# Design review: a three-helix minibinder against spore-associated protein A

## The starting design

The target is spore-associated protein A from *Streptomyces*, possibly represented here by a single domain. The binder is a 67-residue minibinder. All structures and binding effects described here are model outputs, not laboratory results.

Target sequence: MRRTLATAAALTLSFTGLGVATAPGAFAATAGASEYGCPGSLIDTYNTPASGEVWGQLRLYYSSANGGTNCAVLLAKKYYGKSHYMEVGINITGSSNNKLDYGAYSYYAGPVTVTSTNGHCIDLGGGEDNGGIWAGRSLKGVHCG

Starting binder sequence: NEAEEAFEAIKKLIEKYAKSPEQQEFALKMLKIQYDVLKEQGNLTLEALERIATRIMDFLKGFEDVQ

Structure prediction before any mutation:
């Protein structure tokens, strides 16, 4: 299949008693740390594409662990629940060490994580393809120290 | 059949222009996933494949620019 609700939501067994880390989608805006497998706390969101009809949302999480950890996911919105091509990526600006996740997904792509980010800018991006039409966004040199 | 020929042509471009085995693996997987999705949707056209190829080639060229 692909990264579906079932995989990420394995932590829904967040019957771990927290009740705050539950199904993606409706909880994407309200859930805290470790959402979609990202450590840390949500620090930014970006609609994809940047303008026009919104297809998805890039989410960026930060943890102070490991010299600063940045983690990204791309949530499906327009095609939520329908298998379609999704990709998300992150890297330290200037580095060729890109962390990418891509596939035929229904709910989200990611997580993708880079460490040792304190004092550096990061690049992140992602998008979706449906019917050969791409809708995505790329941000370069953001969240600099 | 035209789509299969286009797929193979794009695959050869990826193999020629990828700068490392890792980049080649990523790009070939991106191609295959998108091809299979289009086929399943009934949207496997040469125009769609051209758009995908352009994006993948830009990915390979943009390793310095990241995306």
């Amino acid at each position: 299949m692909r990264r579906t609700l079932a995989t990420a939501a394995a932590l829904t067994l967040s019957f771990t008693g927290l009740g705050v880390a539950t199904a993606p989608g409706a909880f994407a805006a309200t859930a805290g740390a470790s959402e979609y497998g990202c450590p840390g706390s949500l620090i930014d969101t970006y609609n994809t594409p940047a303008s026009g009809e919104v297809w998805g949302q890039l989410r960026l999480y930060y943890s102070s662990a490991n010299g600063g950890t940045n983690c990204a996911v791309l949530l499906a919105k327009k095609y939520y629940g329908k298998s379609h091509y999704m990709e998300v990526g992150i890297n330290i600006t200037g580095s060729s060490n890109n962390k990418l996740d891509y596939g035929a997904y229904s709910y989200y792509a990611g997580p993708v994580t880079v460490t040792s980010t304190n004092g550096h800018c990061i690049d992140l991006g992602g998008g979706e393809d449906n019917g050969g039409i791409w809708a995505g966004r790329s941000l370069k040199g953001v969240h600099c120290g | 059949n035209e789509a299969e020929e286009a797929f193979e042509a794009i695959k050869k471009l990826i193999e020629k222009y990828a700068k490392s085995p890792e980049q080649q693996e990523f790009a070939l997987k991106m191609l295959k996933i998108q091809y299979d999705v289009l086929k399943e949707q009934g949207n496997l056209t040469l125009e769609a494949l051209e758009r995908i190829a352009t994006r993948i080639m830009d990915f390979l060229k943009g390793f310095e620019d990241v995306q």

In the binder, helix 2 includes residues 26 to 38, helix 3 includes residues 48 to 60, and residues 64 to 67 lie in a loop at the C-terminal end. The modelling could not settle on a reliable placement for the starting design, so its contacts cannot be described. Each round below altered the parent sequence, meaning the best design so far, and was compared with it.

## Round 1: L60→A

The first substitution shortened a leucine near the end of helix 3. With no reliable placement for the parent, what L60 touched was unknown.

Swapping in L60→A was predicted to leave a far stronger binder of the target, and the change was carried forward. The binder now had a usable modelled pose, yet A60 itself made no lasting contact with the target. The gain was therefore probably indirect, perhaps from removing a bulky apolar side chain, but the contacts do not show how.

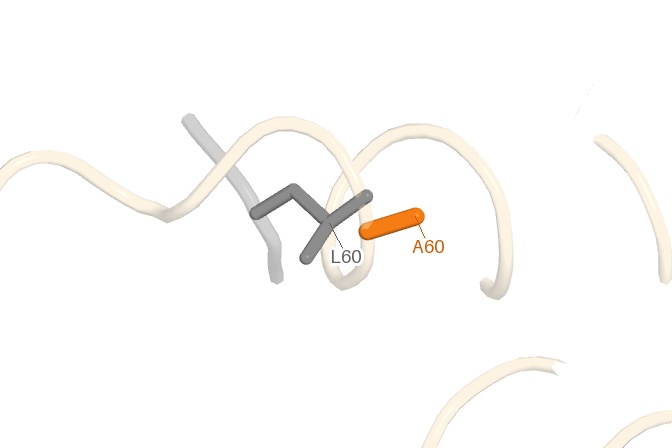
L60→A in close-up, with the old side chain in gray and the new one in orange; no target residue (blue) is near enough to be drawn. Throughout, dashed lines are the polar contacts of just the one model drawn; the text follows the consensus of the predictions, so the two can differ.

## Round 2: F59→S

F59 sits on helix 3, next to the altered position 60. In the parent, its ring rested against target L100. The substitution put a small, polar serine there.

The binder was altered by F59→S, and its predicted grip on the target was greatly loosened. S59 touched nothing on the target and the pose moved. Binder residues F26, F63 and D65 picked up contacts with L100, G89 and R137 respectively, without making up the loss. Serine probably lacks the apolar bulk to cover L100.

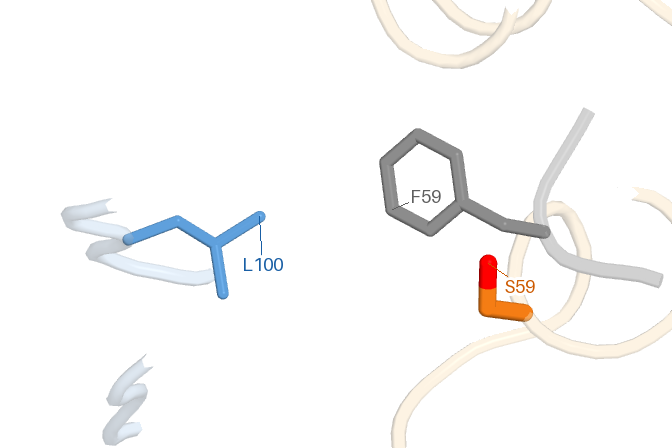
F59→S beside target L100.

## Round 3: A48→G

A48 lies on helix 3, where it only grazed target G131 and G132. Glycine removed its one side-chain carbon.

The A48→G substitution was predicted to reduce affinity for the target by a large margin. G48 kept just a light touch on G132. So small a change in contact does not account for so large a drop; added backbone flexibility from glycine is one possible cause.

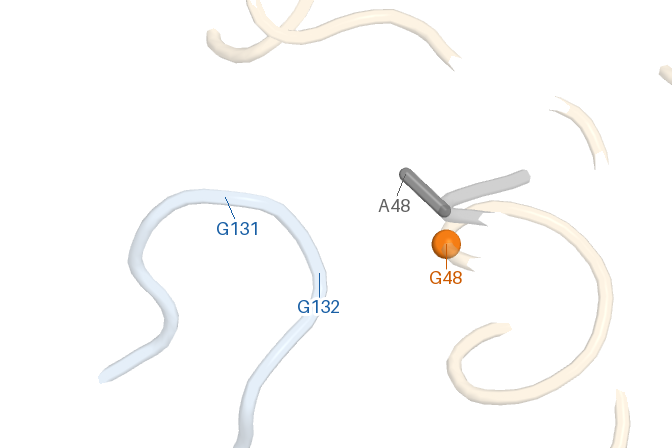
A48→G beside target G131 and G132.

## Round 4: L38→S with R51→L

Two positions changed together. L38, on helix 2, rested against target G131, while R51, on helix 3, lay over G132 and I133. The first became small and polar, and the second lost its positive charge.

Relative to the parent sequence, the predicted affinity of this double variant was lowered. S38 lost its target contact, and L51 kept G132 but not I133. Elsewhere, the side chain of Q41 moved its hydrogen bond from the backbone of G131 to that of S83, N43 gained a hydrogen bond to N130, and A48 settled against G131. Losing apolar surface at 38 may have contributed, but the pair cannot be separated.

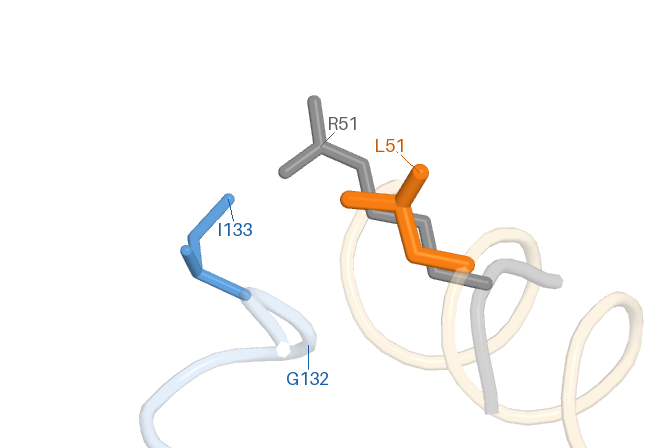
R51→L, from the double variant, beside target G132 and I133.

## Round 5: F59→Y

This round returned to F59 and its contact with L100. Tyrosine kept the aromatic ring but added a polar hydroxyl.

The interaction between the target and the F59→Y variant was predicted to suffer. Y59 left L100 for E87, touching it and forming a hydrogen bond. The tail gained contacts too: V66 met G125, and the backbones of V66 and Q67 hydrogen-bonded to S138 and W134. The added polarity probably drew the ring away from its apolar partner, and the new bonds did not compensate.

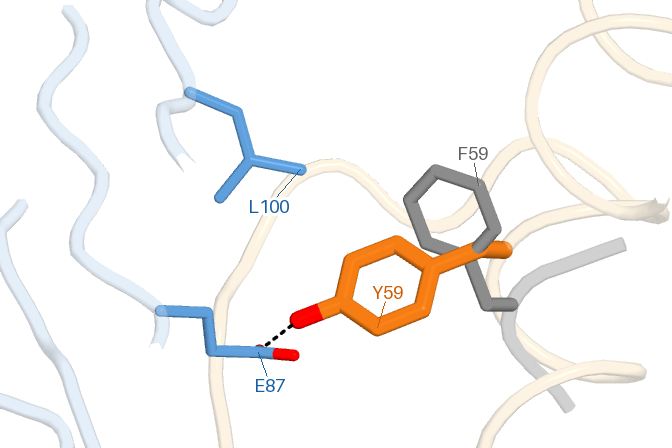
F59→Y beside target E87 and L100.

## Round 6: I52→V with E64→F

I52, on helix 3, brushed target D129 and G132. E64, in the C-terminal loop, had no lasting target contact. One change trimmed an apolar side chain slightly; the other replaced a negative charge with an aromatic ring.

Swapping in I52→V and E64→F together was predicted to leave a weaker binder of the target. V52 kept the same light touches, and F64 still reached nothing. The contacts do not explain the loss, nor can it be assigned to either substitution.

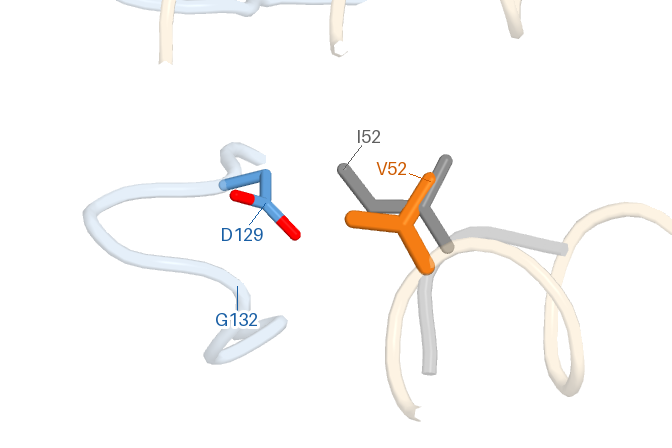
I52→V, from the double variant, beside target D129 and G132.

## Round 7: D65→N

D65 also sits in the C-terminal loop, with no lasting contact in the parent. Asparagine is similar in size but carries no charge.

The binder was altered by D65→N, and its predicted grip on the target was kept about as it was, so the parent sequence stayed unchanged. N65 lightly touched K140, and neighboring V66 gained a contact with G125. Removing this negative charge apparently mattered little, perhaps because D65 had no firm partner.

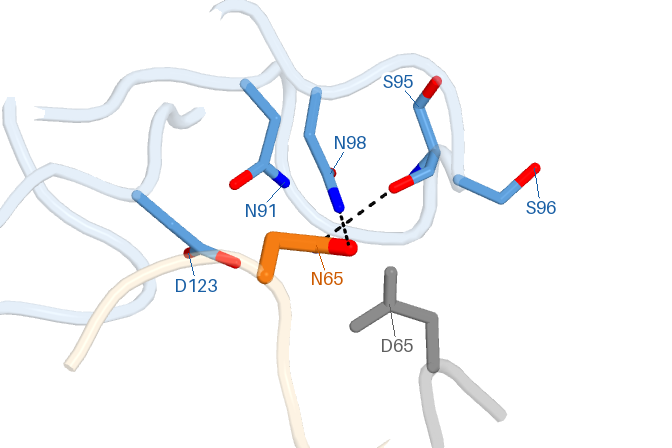
D65→N, with the old binder laid onto the new pose, near target N91, S95, S96, N98 and D123.

## Round 8: Q34→I

Q34, on helix 2, lay against the ring of target Y85. Isoleucine exchanged its polar amide for a branched apolar side chain.

The Q34→I substitution was predicted to reduce affinity for the target. I34 kept Y85 and added D129, but the pose shifted. M30 moved from Y102 to Y85, and R51's side chain gained hydrogen bonds to the backbones of G131 and G132. Q41 lost its hydrogen bond to the G131 backbone, and N43 lost its contact with G131. The rearrangement, rather than a loss at position 34 itself, probably carried the cost.

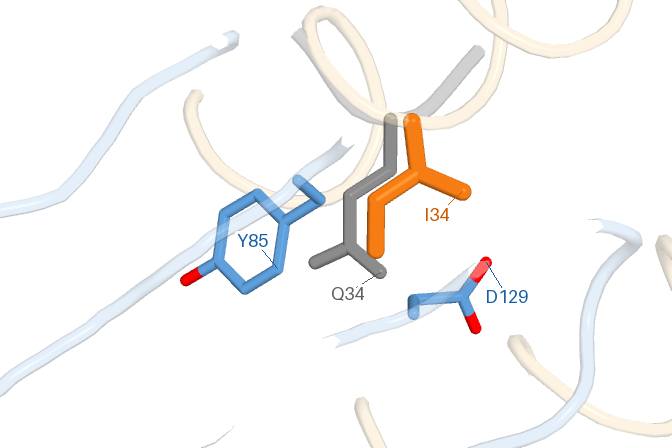
Q34→I beside target Y85 and D129.

## Round 9: R55→T

R55, on helix 3, formed a salt bridge with target E87 and also lay against W134. Threonine is much shorter and uncharged.

Relative to the parent sequence, the predicted affinity of the R55→T variant was lowered sharply. The model no longer gave a reliable placement, so no new contacts can be described. Threonine cannot replace the positive charge facing E87, and it is probably too short to cover W134 as arginine did.

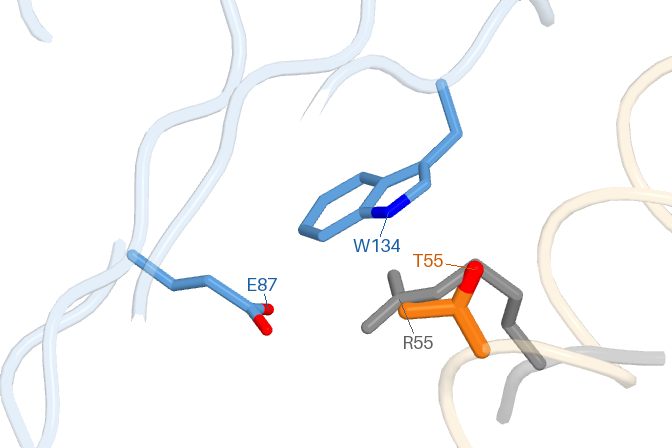
R55→T beside target E87 and W134.

## Round 10: F59→L

F59, still in contact with L100, was changed to leucine, which is apolar but smaller and not aromatic.

The interaction between the target and the F59→L variant was predicted to suffer badly. L59 made no lasting contact and the pose moved. F26 took up a place against L100, while M30 lost Y102. Apolar character alone was apparently not enough here; the size or flatness of the phenylalanine ring seems to matter as well.

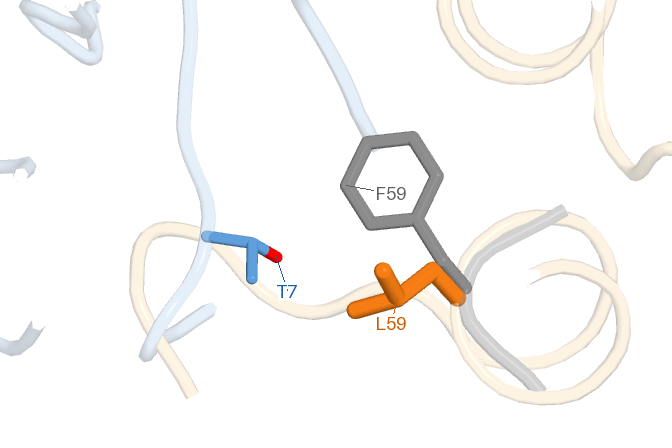
F59→L, with the old binder laid onto the new pose, near target T7.

## Round 11: F26→I

F26, near the start of helix 2, rested against the aromatic ring of target Y102. Isoleucine kept the apolar character in a smaller shape.

Swapping in F26→I was predicted to leave a stronger binder of the target, and the change was carried forward. I26 stayed against Y102, and V66 in the tail gained a contact with G89. A more compact apolar side chain may simply suit this spot better.

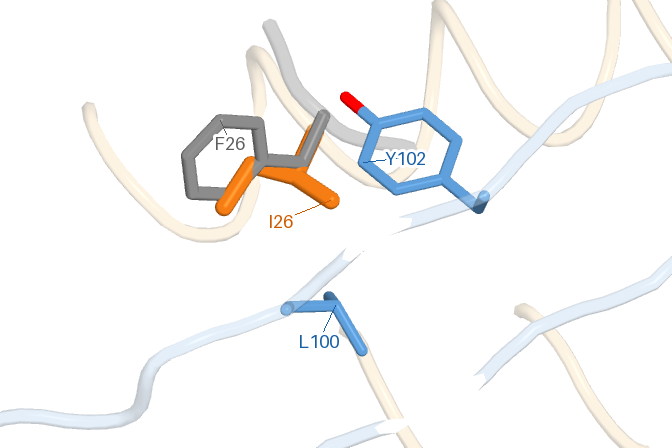
F26→I beside target L100 and Y102.

## Round 12: V37→I with R55→K

V37, on helix 2, sat against target H84 and A104. R55 still held its salt bridge with E87 and its contact with W134. Isoleucine added one carbon at 37, while lysine kept the positive charge at 55 without arginine's broad, flat end.

The binder was altered by this pair, and its predicted grip on the target was greatly loosened. Again there was no reliable placement to examine. Charge alone may not be sufficient at 55, but the change at 37 could also have contributed.

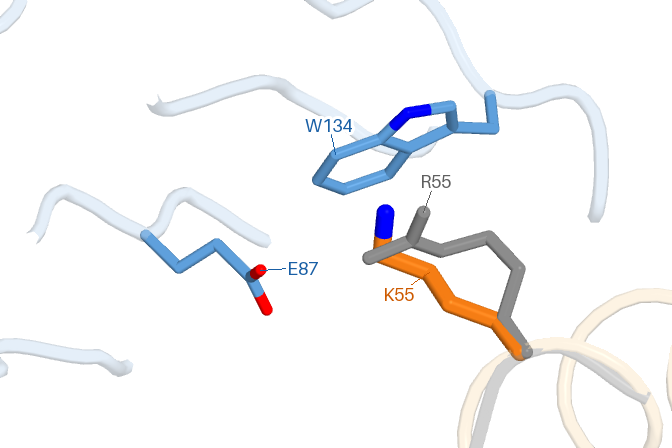
R55→K, from the double variant, laid onto the earlier design's pose beside target E87 and W134.

## Round 13: R55→F

Here R55 changed alone, giving up its charge opposite E87 for an aromatic ring that might still have covered W134.

The R55→F substitution was predicted to reduce affinity for the target by a large margin, and the placement was once more unreliable. Bulk and aromaticity evidently did not substitute for arginine, probably because E87 was left without a positively charged partner.

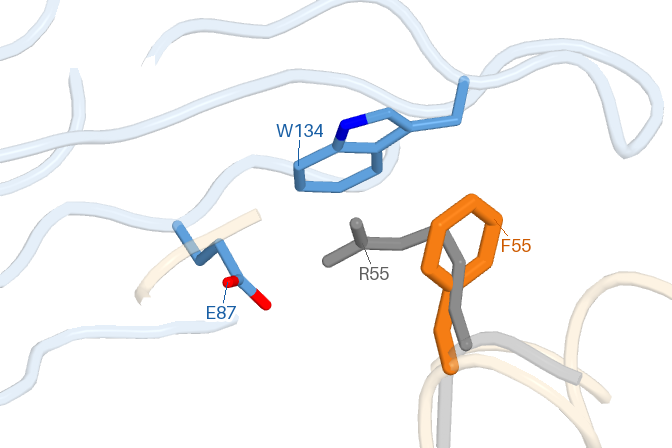
R55→F beside target E87 and W134.

## Round 14: Q34→L

Q34, lying against Y85, was changed to leucine, an apolar side chain of similar length.

Relative to the parent sequence, the predicted affinity of the Q34→L variant was neither clearly raised nor clearly lowered, and the parent was kept. L34 touched both Y85 and D129, while V37 lost its contact with H84. The gain and the loss may roughly have cancelled.

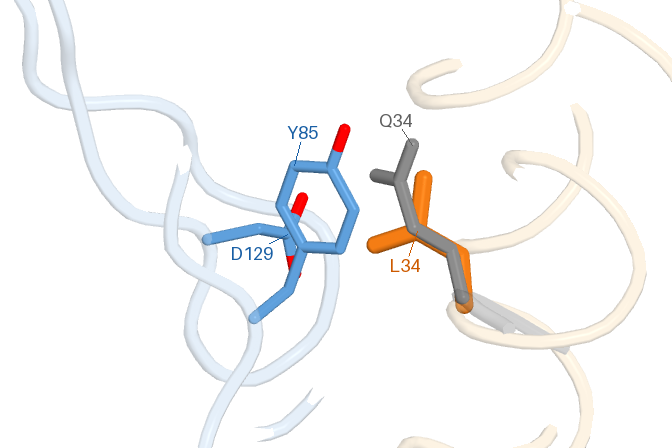
Q34→L beside target Y85 and D129.

## Round 15: V37→L with A53→G

V37 touched H84 and A104; A53, on helix 3, had no lasting target contact. Leucine lengthened the apolar side chain at 37, and glycine removed the one at 53.

The interaction between the target and this double variant was predicted to benefit, and both substitutions were carried forward. L37 kept H84 and A104 and added Y85. G53 still touched nothing, but I52 now sat firmly against D129 and G132. Leucine's extra reach probably helped, though the pair was never split, so A53→G may share the credit.

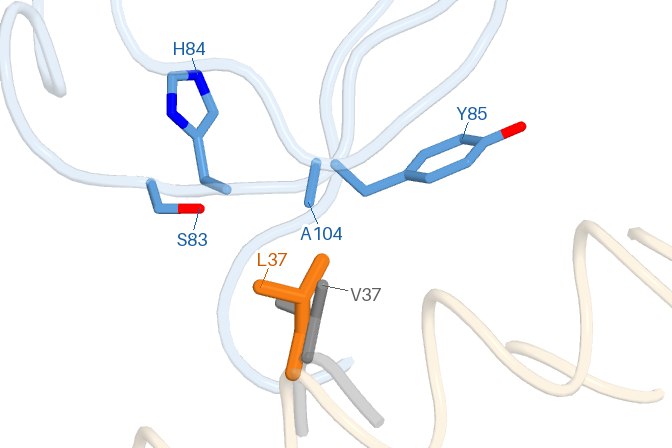
V37→L, from the double variant, beside target S83, H84, Y85 and A104.

## Round 16: R51→Y with D65→V

R51 lay over G132 and I133, and D65 now lightly touched K140. Both charged residues were replaced, one by an aromatic and the other by a small apolar side chain.

Swapping in this pair was predicted to leave a far weaker binder of the target. Y51 moved to W134, and V65 settled against N98. E64 gained a salt bridge with K140, and V66 a contact with E87. Losing R51's cover over G132 and I133 is a likely factor, but the two changes cannot be separated.

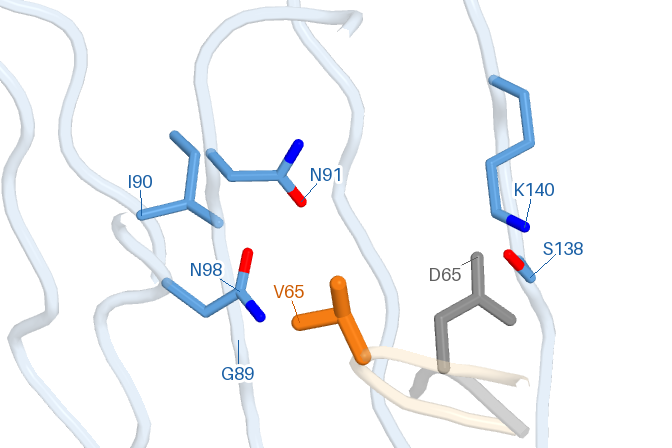
D65→V, from the double variant, near target G89, I90, N91, N98, S138 and K140.

## Round 17: A48→Q with Q67→A

A48 still only grazed G131 and G132, and Q67, the last residue, had no lasting contact. The first became longer and polar, the second short and apolar.

The binder was altered by this pair, and its predicted grip on the target was greatly loosened, despite many new contacts. The Q48 side chain hydrogen-bonded to the G131 backbone and lay against G132. A67 met G89, I90, D123 and L124, and its backbone hydrogen-bonded to K140. V66 reached E87, V88 and L100. Meanwhile R51 lost I133 and I52 lost D129. The larger side chain at 48 may have displaced these neighbors, though the tail change clouds the reading.

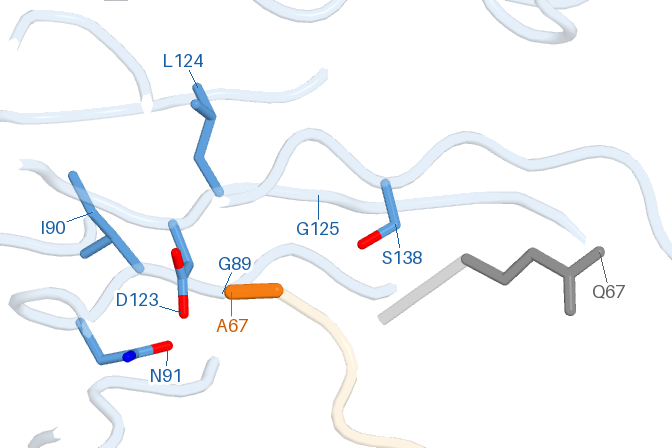
Q67→A, from the double variant, with the old binder laid onto the new pose near target G89, I90, N91, D123, L124, G125 and S138.

## Round 18: A48→H

Position 48 changed alone, from alanine to a larger, polar, aromatic histidine beside G131 and G132.

The A48→H substitution was predicted to reduce affinity for the target. H48 formed a side-chain hydrogen bond to the G131 backbone and rested against G132, while D65 reached N98 and V66 reached I90. R51, however, lost I133. Histidine's bulk probably disturbed that neighboring contact.

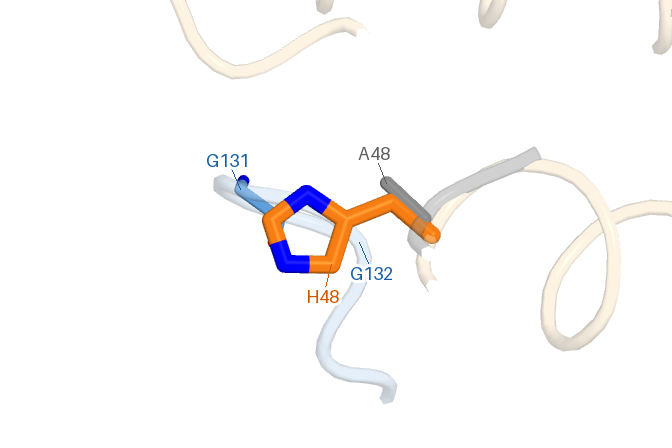
A48→H beside target G131 and G132.

## Round 19: A48→L

The same alanine was changed to leucine, which is larger but apolar.

Relative to the parent sequence, the predicted affinity of the A48→L variant was lowered sharply. L48 only skimmed G131 and G132, as alanine had. Around it, N43 lost G131, R51 lost I133 and I52 lost D129. Size again seems the likeliest problem.

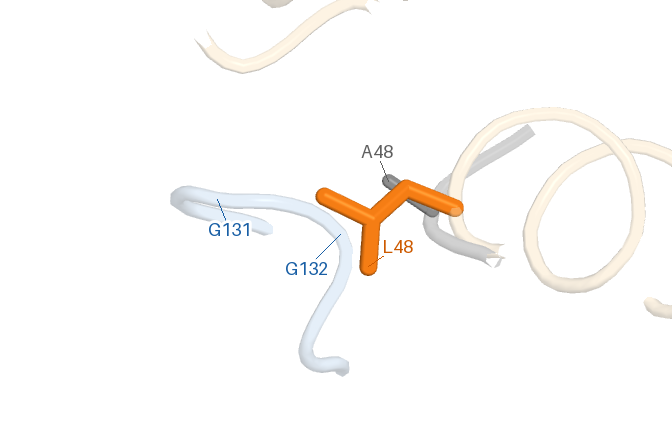
A48→L beside target G131 and G132.

## The best design

The strongest predicted binder was the parent from round 15, which carries L60→A, F26→I, V37→L and A53→G. It was predicted to be far better than the starting design, with a confidently modelled interface.

Final binder sequence: NEAEEAFEAIKKLIEKYAKSPEQQEIALKMLKIQYDLLKEQGNLTLEALERIGTRIMDFAKGFEDVQ

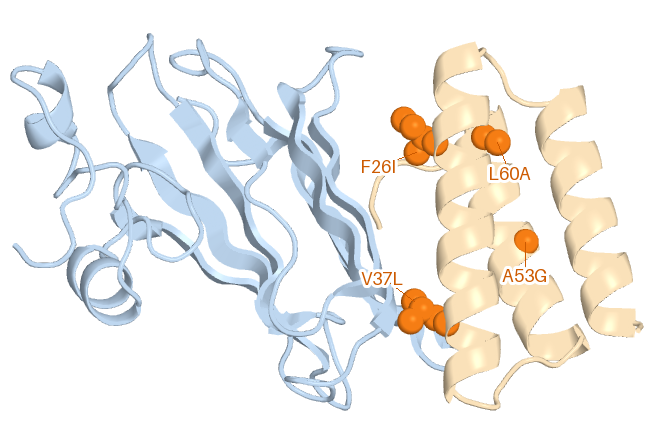
The whole final complex, with the target in pale blue, the binder in pale orange, and the side chains that differ from the start as orange spheres.

## What this target wants from a binder

The predictions favor an apolar face on helix 2 set against target Y85, Y102, H84 and A104. Isoleucine at 26 was preferred to phenylalanine, and leucine at 37 looks promising, though it was tested only alongside A53→G. K29, M30 and I33 also line this surface but were never varied. Position 34 tolerated leucine but not isoleucine, so glutamine remains a reasonable choice.

On helix 3, the clearest demands are at 55 and 59. Arginine at 55 pairs with E87 and covers W134; threonine and phenylalanine each failed there in the model, and lysine failed in a pair. Phenylalanine at 59 covers L100, and serine, leucine and tyrosine were all predicted to be worse. A large, wholly apolar aromatic is favored.

Near the G131 and G132 loop, the predictions favor keeping alanine at 48: glycine, histidine and leucine each lowered predicted affinity, as did glutamine in a pair. R51 and L38 probably deserve keeping too, but they were changed only in combinations. The tail is less clear, since D65→N made little difference and the other tail changes were all paired.

Above all, the predictions warn against counting contacts as progress. Several variants gained hydrogen bonds or tail contacts and still scored as weaker binders. Protecting the R55 and F59 anchors, and the close fit around A48, looks more valuable than adding new touches elsewhere.